How do you hold on to a surface where greasy side chains sit right beside charged ones? A binder has to cover the hydrocarbon while leaving the charges with water or a partner. Our site, on an expression activator-related protein from Gammaproteobacteria, poses that problem across helices, strands and loops.

The target sequence is: MFELLYTSVSPEGLTENGLLEIQLEAQKHNASIGVTGMLVYYDREIMQILEGDQETVETLYESICHDERHTLVEVFYSGEIKQRAFSDWSMEVVVLDEGKVKKYLYNDRELGIENPLHNIMKTNPNRGKKTFLSLRDTYY

We start from this 66-residue minibinder: SEEEIIEEYAKILMELSGMSEEEAREKAKKILEVMKRNGLDPEEEEAEALILLRFAALRYRLRAAQ

Co-folded model of the target and the binder:
């Protein structure tokens, strides 16, 4: 069993309908190939964990990298795991925005705005995984 | 102190979701327990706490809209 954790940015942002479409597509596809996981969206920022067979997860990640709906795709951790943490979810999408999509300027770094999802993963990938596990445990 | 953290989390949950103070405190205690169990320090990892609080508030609002 293999896991992969990455972050990315959607510079134009995603609408609520766009995020629902992503969730439905991912749930159907991931179930068909034996992938489970969770995706967090906040303020144009994406953080995702994928679990499954290594070749399958790596192939899915390559497809994700070519998706034009986001950019700045960066893997922070990938590796073997003994068992899934998200076995009940083909993909759970967690949206933390208040129902408005904010357009995110590519150079917002110059304004001192920090993206918390990327910052969590950059500081230590274990913080990212702990956040996913905590979302799972809070869910139920 | 943990009671101060619980009060802060409960205030945020009430503001984001409109749940009662009693429900908000119960959820805040659960979130704090979950963070500690998974090794997140509530006093240092505020970004993670806000993610969990927003998620819990959103789920509450979605269920209340049934």
């Amino acid at each position: 069993m293999f896991e992969l954790l990455y972050t990315s940015v959607s510079p134009e942002g995603l609408t609520e309908n766009g995020l629902l479409e992503i969730q439905l597509e991912a749930q159907k596809h991931n179930a068909s190939i034996g992938v489970t996981g969770m995706l967090v969206y906040y303020d144009r920022e994406i953080m995702q964990i994928l679990e499954g067979d290594q070749e399958t997860v790596e192939t899915l990640y390559e497809s994700i990298c070519h998706d034009e709906r986001h950019t700045l795709v960066e893997v922070f951790y990938s590796g073997e795991i003994k068992q899934r943490a998200f076995s009940d979810w083909s993909m759970e999408v967690v949206v933390l925005d208040e129902g408005k999509v904010k357009k995110y300027l590519y150079n917002d770094r110059e304004l001192g705005i920090e993206n918390p999802l990327h910052n969590i993963m950059k500081t230590n990938p274990n913080r990212g995984k702990k956040t996913f596990l905590s979302l799972r445990d809070t869910y139920y | 102190s943990e009671e101060e953290i619980i009060e802060e989390y409960a205030k945020i949950l009430m503001e984001l979701s409109g749940m009662s103070e009693e429900e908000a405190r119960e959820k805040a205690k659960k979130i704090l327990e979950v963070m500690k169990r998974n090794g997140l320090d509530p006093e240092e990892e505020e970004a993670e706490a806000l993610i969990l609080l927003r998620f819990a508030a959103l789920r509450y609002r979605l269920r209340a809209a049934q």

Every structure and binding outcome here is a computational estimate, and none has been measured.

The binder's third helix lies against the target's Val94, Leu96, Ile120 and Leu135, while its second helix and the following loop meet Lys130, Ser134 and Asp137. Changes are always in the binder, and the residues they touch are the target's. Each variant is compared with the baseline, the best design so far.

We begin in the third helix with E46L+A47V. Glu46 has no steady contact, and Ala47 rests on the target's Ile120. The variant outperforms the start in silico and becomes the baseline. Leu46 now lies against Arg109, and Val47 stays on Ile120. Extra nonpolar surface probably helps, though we cannot yet divide the credit.

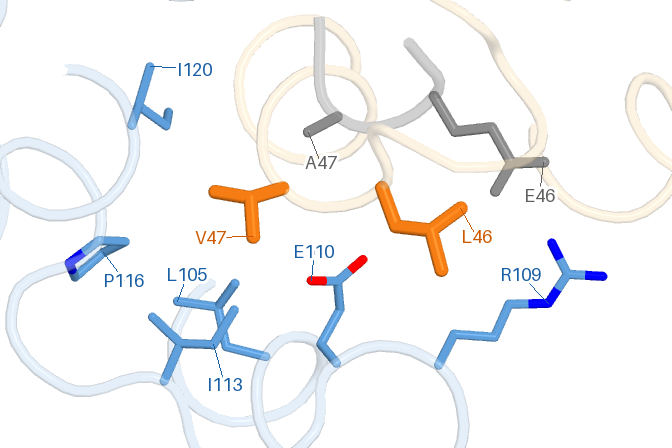
E46L+A47V near the target's Arg109 and Ile120, with old side chains gray, new ones orange and target residues blue. Dashes in these pictures mark polar contacts in a single prediction; the text counts only contacts that most of the models share.

V47R puts a long, charged side chain in place of that valine on Ile120. The modelled interface deteriorates sharply, and no reliable binding arrangement emerges. Arginine is presumably too large or too polar for this hydrophobic spot.

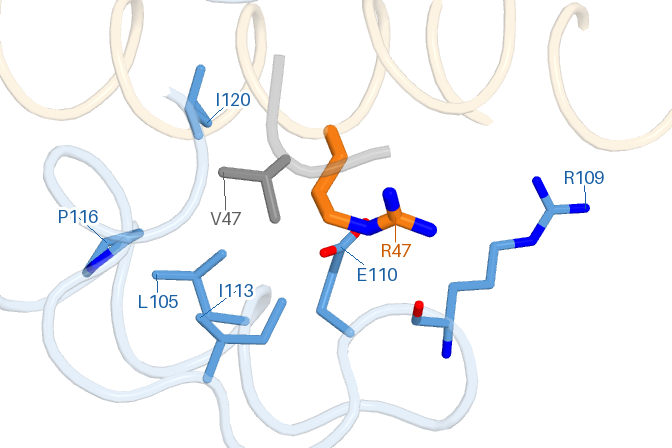
V47R overlaid on the baseline pose, near the target's Pro116 and Ile120.

Further along the helix comes R59I. Arg59 leans on the target's Tyr139 and hydrogen-bonds to the backbone of Thr138 and Tyr139. This change is predicted to diminish binding greatly, leaving the binder's placement uncertain. Isoleucine may lack the reach and polar tip that suit this edge.

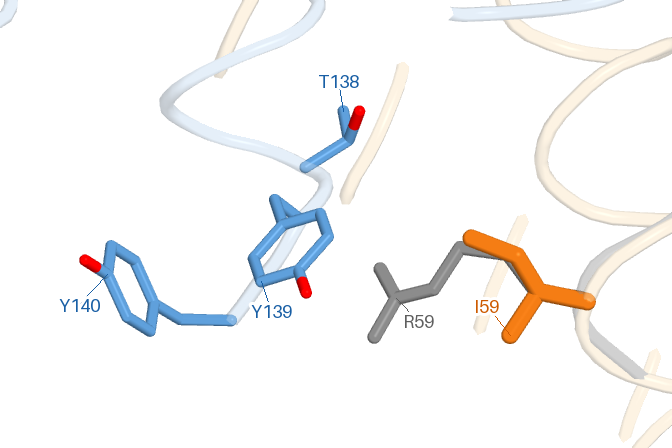
R59I overlaid on the baseline pose, beside the target's Thr138, Tyr139 and Tyr140.

Now take N38G+E48K+R54H+F55L. Asn38 hydrogen-bonds to the target's Ser134 and Asp137, Glu48 forms a salt bridge with Arg127, Arg54 bonds to the Asp97 backbone, and Phe55 covers Val94, Leu135 and Tyr139. We expect a far weaker binder, with no dependable model of the complex. Placing lysine opposite Arg127 is one suspect among several.

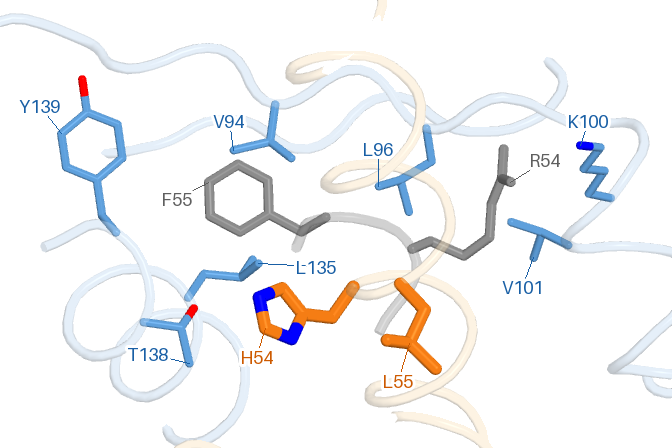
R54H+F55L overlaid on the baseline pose, with the target's Val94, Leu96, Leu135 and Tyr139.

V47K+E48H+R54H+F55L revisits Glu48, Arg54 and Phe55 and adds the valine on the target's Ile120. It underperforms badly in silico and finds no convincing pose. Charge at 47, a missing acid at 48 and shorter side chains at 54 and 55 could each contribute.

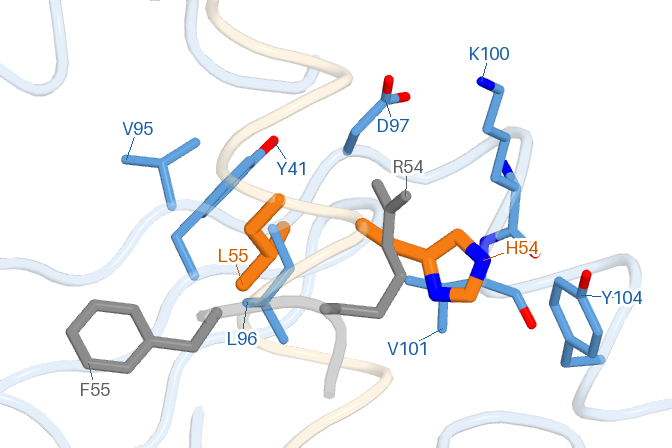
R54H+F55L overlaid on the baseline pose, with the target's Leu96, Asp97 and Val101.

L58K replaces a third-helix leucine that only grazes the target's Val95. The modelled interface improves, and we carry the change forward. Lys58 forms a salt bridge with the target's Glu16 and a hydrogen bond to the Val95 backbone, plausibly putting an underused position to work. The binder's first helix also gains packing on Val101 and Leu105, although its Glu45 loses a salt bridge to Arg127.

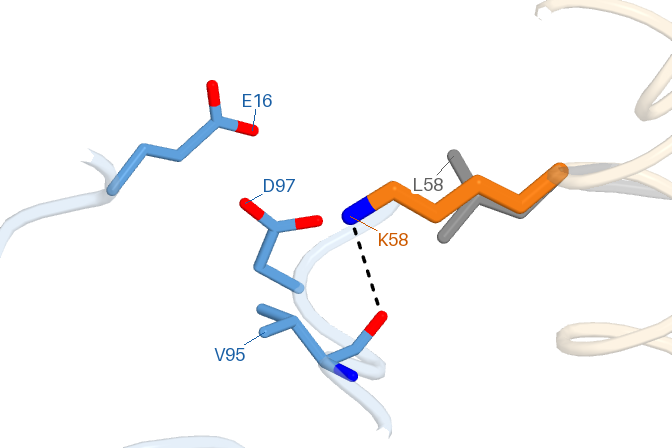
L58K with the target's Glu16, Val95 and Asp97.

Next is L16E+K27L+E45D+K58F. The binder's first-helix Leu16 touches Val101, Lys27 has no steady partner, the loop residue Glu45 rests on Arg127, and Lys58 makes the polar contacts we just saw. Binding is predicted to diminish. The binder's new Glu16 hydrogen-bonds to Tyr104 and Asp45 pairs with Arg127, but Leu27 and Phe58 find no lasting contact. Losing the lysine's bonds and the first helix's packing on Val101 and Leu105 may outweigh the gains.

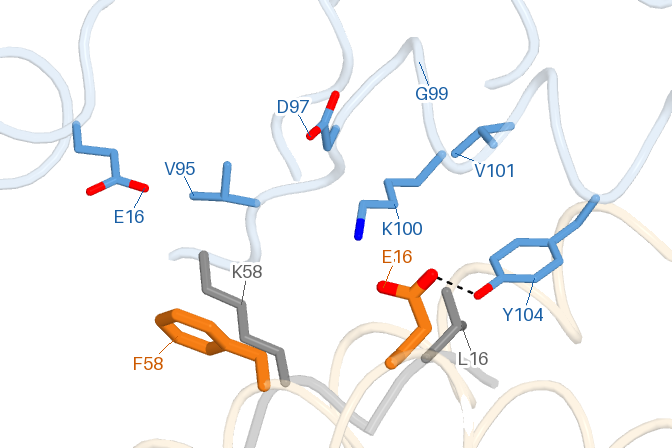
L16E+K58F with the target's Glu16, Val95, Val101 and Tyr104.

L40I+R59K alters the loop leucine on the target's Lys130 and the arginine on Tyr139. In silico, it falls far below the baseline. Both new residues keep their neighbors, but Lys59 lacks arginine's backbone hydrogen bond and the binder shifts. The bond from Lys58 to Val95 and first-helix packing on Val101 disappear, so the cost may lie in that rearrangement.

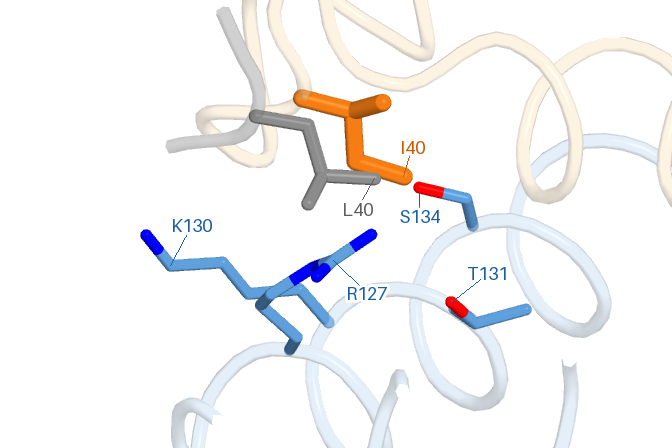
L40I near the target's Arg127, Lys130 and Ser134.

In L40I+L50E, the same loop change accompanies replacement of third-helix Leu50, which sits against the target's Val101. This is expected to be a much weaker binder, and its position is unresolved. A carboxylate on a nonpolar contact is a likely liability, though it is not tested alone.

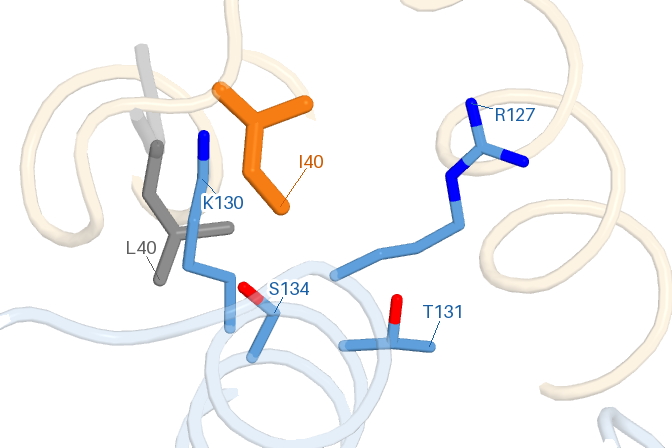
L40I with the target's Lys130, Thr131 and Ser134.

L16E+L40A exchanges the leucines touching the target's Val101 and Lys130. The modelled interface deteriorates severely, giving no trustworthy pose. Both changes remove hydrocarbon, which may leave the flanks of the interface poorly supported.

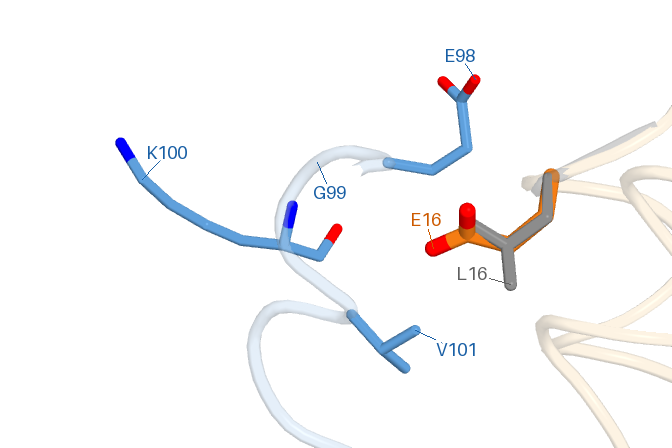
L16E overlaid on the baseline pose, near the target's Lys100 and Val101.

Consider E8I+G39F+I51T+L52Q. Glu8 touches the target's Leu105, and the backbone of Gly39 bonds to Lys130. Ile51 nestles among Leu96, Thr131 and Leu135, with Leu52 against Ser134 and Leu135. Predicted binding drops steeply, and no clear arrangement survives. Polar groups in this greasy center could be responsible, as could a loop deprived of glycine's flexibility.

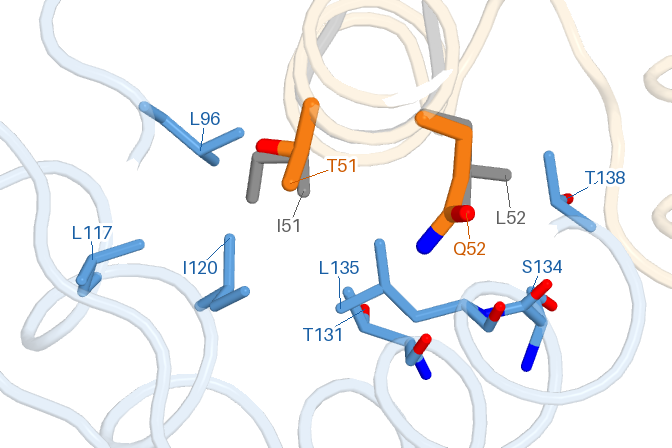
I51T+L52Q overlaid on the baseline pose, among the target's Leu96, Thr131, Ser134 and Leu135.

Y9I+F55Y changes the first-helix tyrosine on the target's Leu105 and the phenylalanine amid Val94, Leu135, Thr138 and Tyr139. The variant heavily underperforms in silico, without a credible docking position. The added hydroxyl at 55 may be hard to bury, but losing the ring at 9 could matter too.

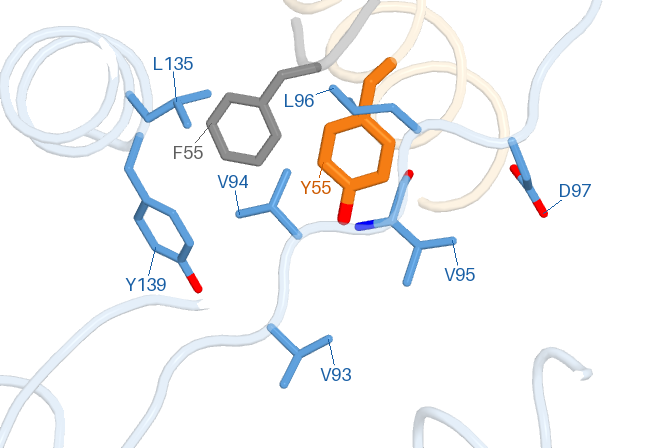
F55Y overlaid on the baseline pose, with the target's Val94, Leu135 and Tyr139.

With E8L+I31Y+V34L+V47I, we alter Glu8 on the target's Leu105, Ile31 brushing Thr138, Val34 on Ser134 and Asp137, and Val47 on Ile120. A far weaker binder is expected, and the model cannot place it reliably. The side chains at 31, 34 and 47 all grow, so crowding is a possible cause.

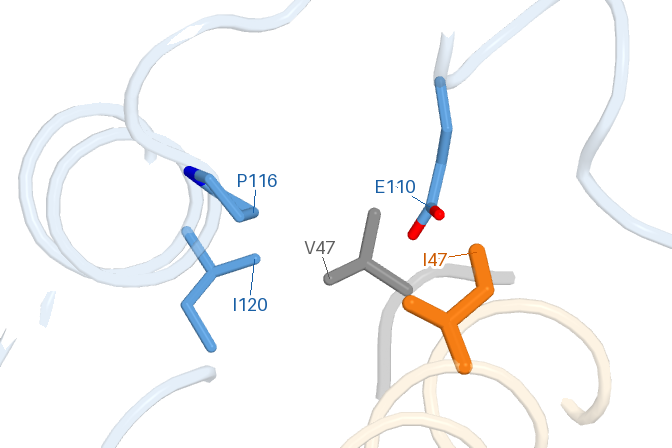
V47I overlaid on the baseline pose, beside the target's Pro116 and Ile120.

Then comes I5K+L40I+K58I+R59K. Ile5 has no steady contact, Leu40 meets the target's Lys130, Lys58 bonds to Glu16 and Val95, and Arg59 holds Tyr139. This combination is predicted to boost binding and becomes the baseline.

Ile58 now packs against Leu96, Glu98 and Val101. Ile40 and Lys59 keep their neighbors, and Lys5 makes no lasting contact. The binder's Ala56 gains a backbone hydrogen bond to Tyr139 and its Arg61 reaches Lys100, while Glu8 and Ile12 lose their contacts. L40I+R59K fared poorly on its own, so its effect seems to depend on context, perhaps on the new packing at 58.

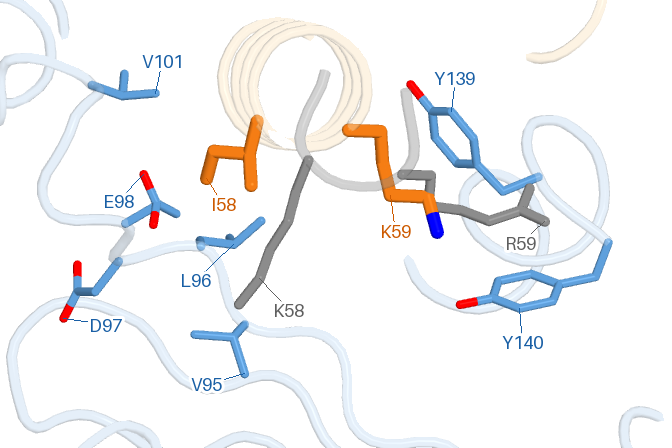
K58I+R59K with the target's Leu96, Glu98, Val101 and Tyr139.

R37W+I40D+V47P+F55L replaces Arg37, which skims the target's Asp137, Ile40 on Lys130, Val47 on Pro116 and Ile120, and Phe55 in its hydrophobic pocket. The modelled interface deteriorates drastically, and no pose is convincing. Proline may distort the helix, and leucine may underfill the pocket, but neither effect is isolated.

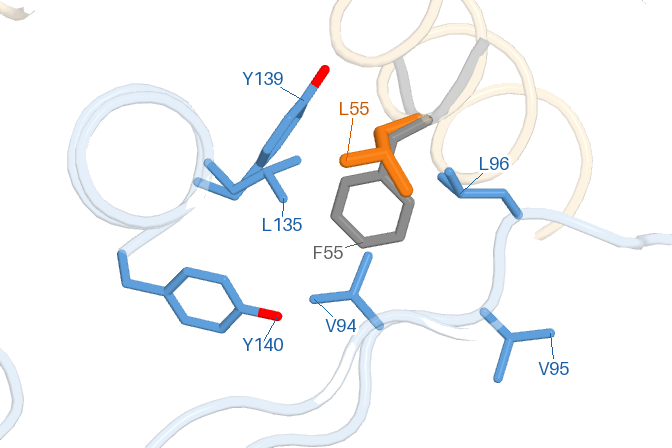
F55L overlaid on the baseline pose, with the target's Val94, Leu96, Leu135 and Tyr139.

L46E restores the original glutamate where leucine now touches the target's Leu111. It is predicted to diminish binding greatly. Glu46 still reaches Leu111, but the binder's Leu16 leaves Val101, Ala56 loses its bond to Tyr139, and Arg61 sits close to the like-charged Lys100. A nonpolar residue here apparently helps seat the whole binder.

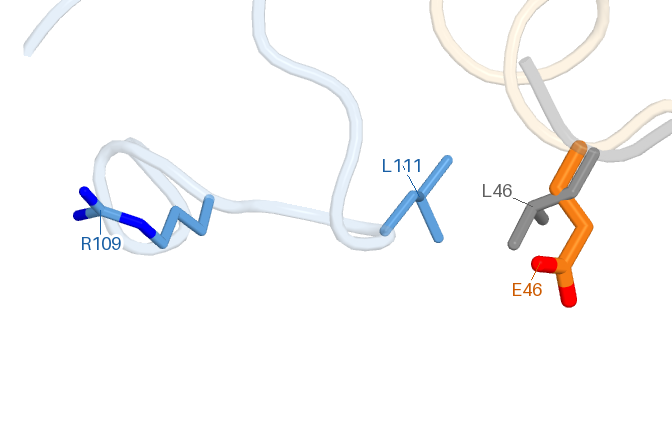
L46E with the target's Arg109 and Leu111.

I58L swaps the isoleucine against the target's Leu96, Glu98 and Val101 for its isomer. We expect a much weaker binder. Leu58 merely brushes Val95, as it did originally, and the binder's Arg61 loses contact with Lys100. With hydrophobicity nearly unchanged, the position of the branch probably decides the fit.

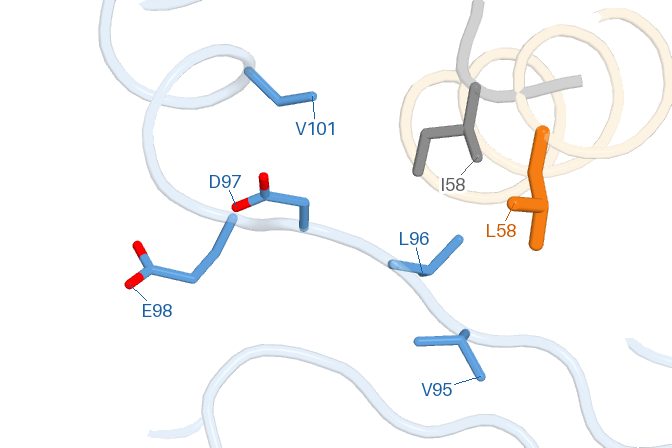
I58L among the target's Val95, Leu96, Glu98 and Val101.

The best design therefore carries I5K+L40I+E46L+A47V+L58I+R59K. It far outperforms the start in silico, and its interface is predicted with confidence.

Its sequence is: SEEEKIEEYAKILMELSGMSEEEAREKAKKILEVMKRNGIDPEEELVEALILLRFAAIKYRLRAAQ

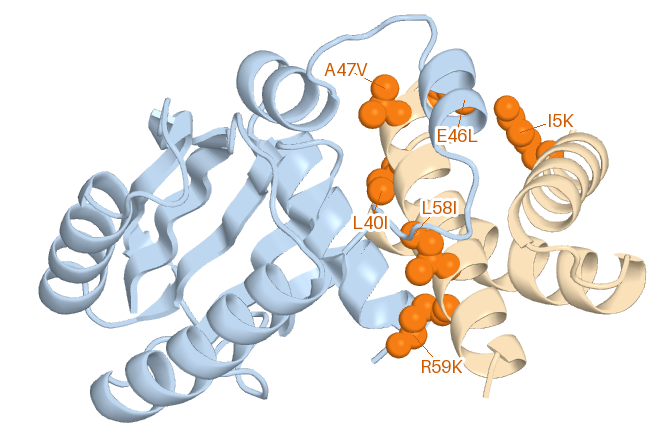
The final complex, with the target pale blue, the binder pale orange and side chains that differ from the start as orange spheres.

So what does this target want? The predictions favor a hydrophobic face on the binder's third helix. Ile51, Leu52 and Phe55 cover the patch around the target's Leu135, with Leu50 alongside on Tyr106, although these positions were only changed in combinations. Single changes give firmer evidence for leucine over glutamate at 46, valine over arginine at 47, and isoleucine over leucine at 58, where lysine offers a polar alternative.

Around that center, the favored design keeps polar partners: the binder's Asn38 for Ser134 and Asp137, its Gly39 backbone for Lys130, Glu48 for Arg127, and Arg54 for the Leu96 backbone. Leu16 and Ile40 pack at the flanks, and position 59 suits a long, basic side chain beside the target's Tyr139, with lysine's success depending on context. The predictions argue against charge on the nonpolar contacts, against enlarging several close-fitting residues at once, and against assuming that similar side chains are interchangeable.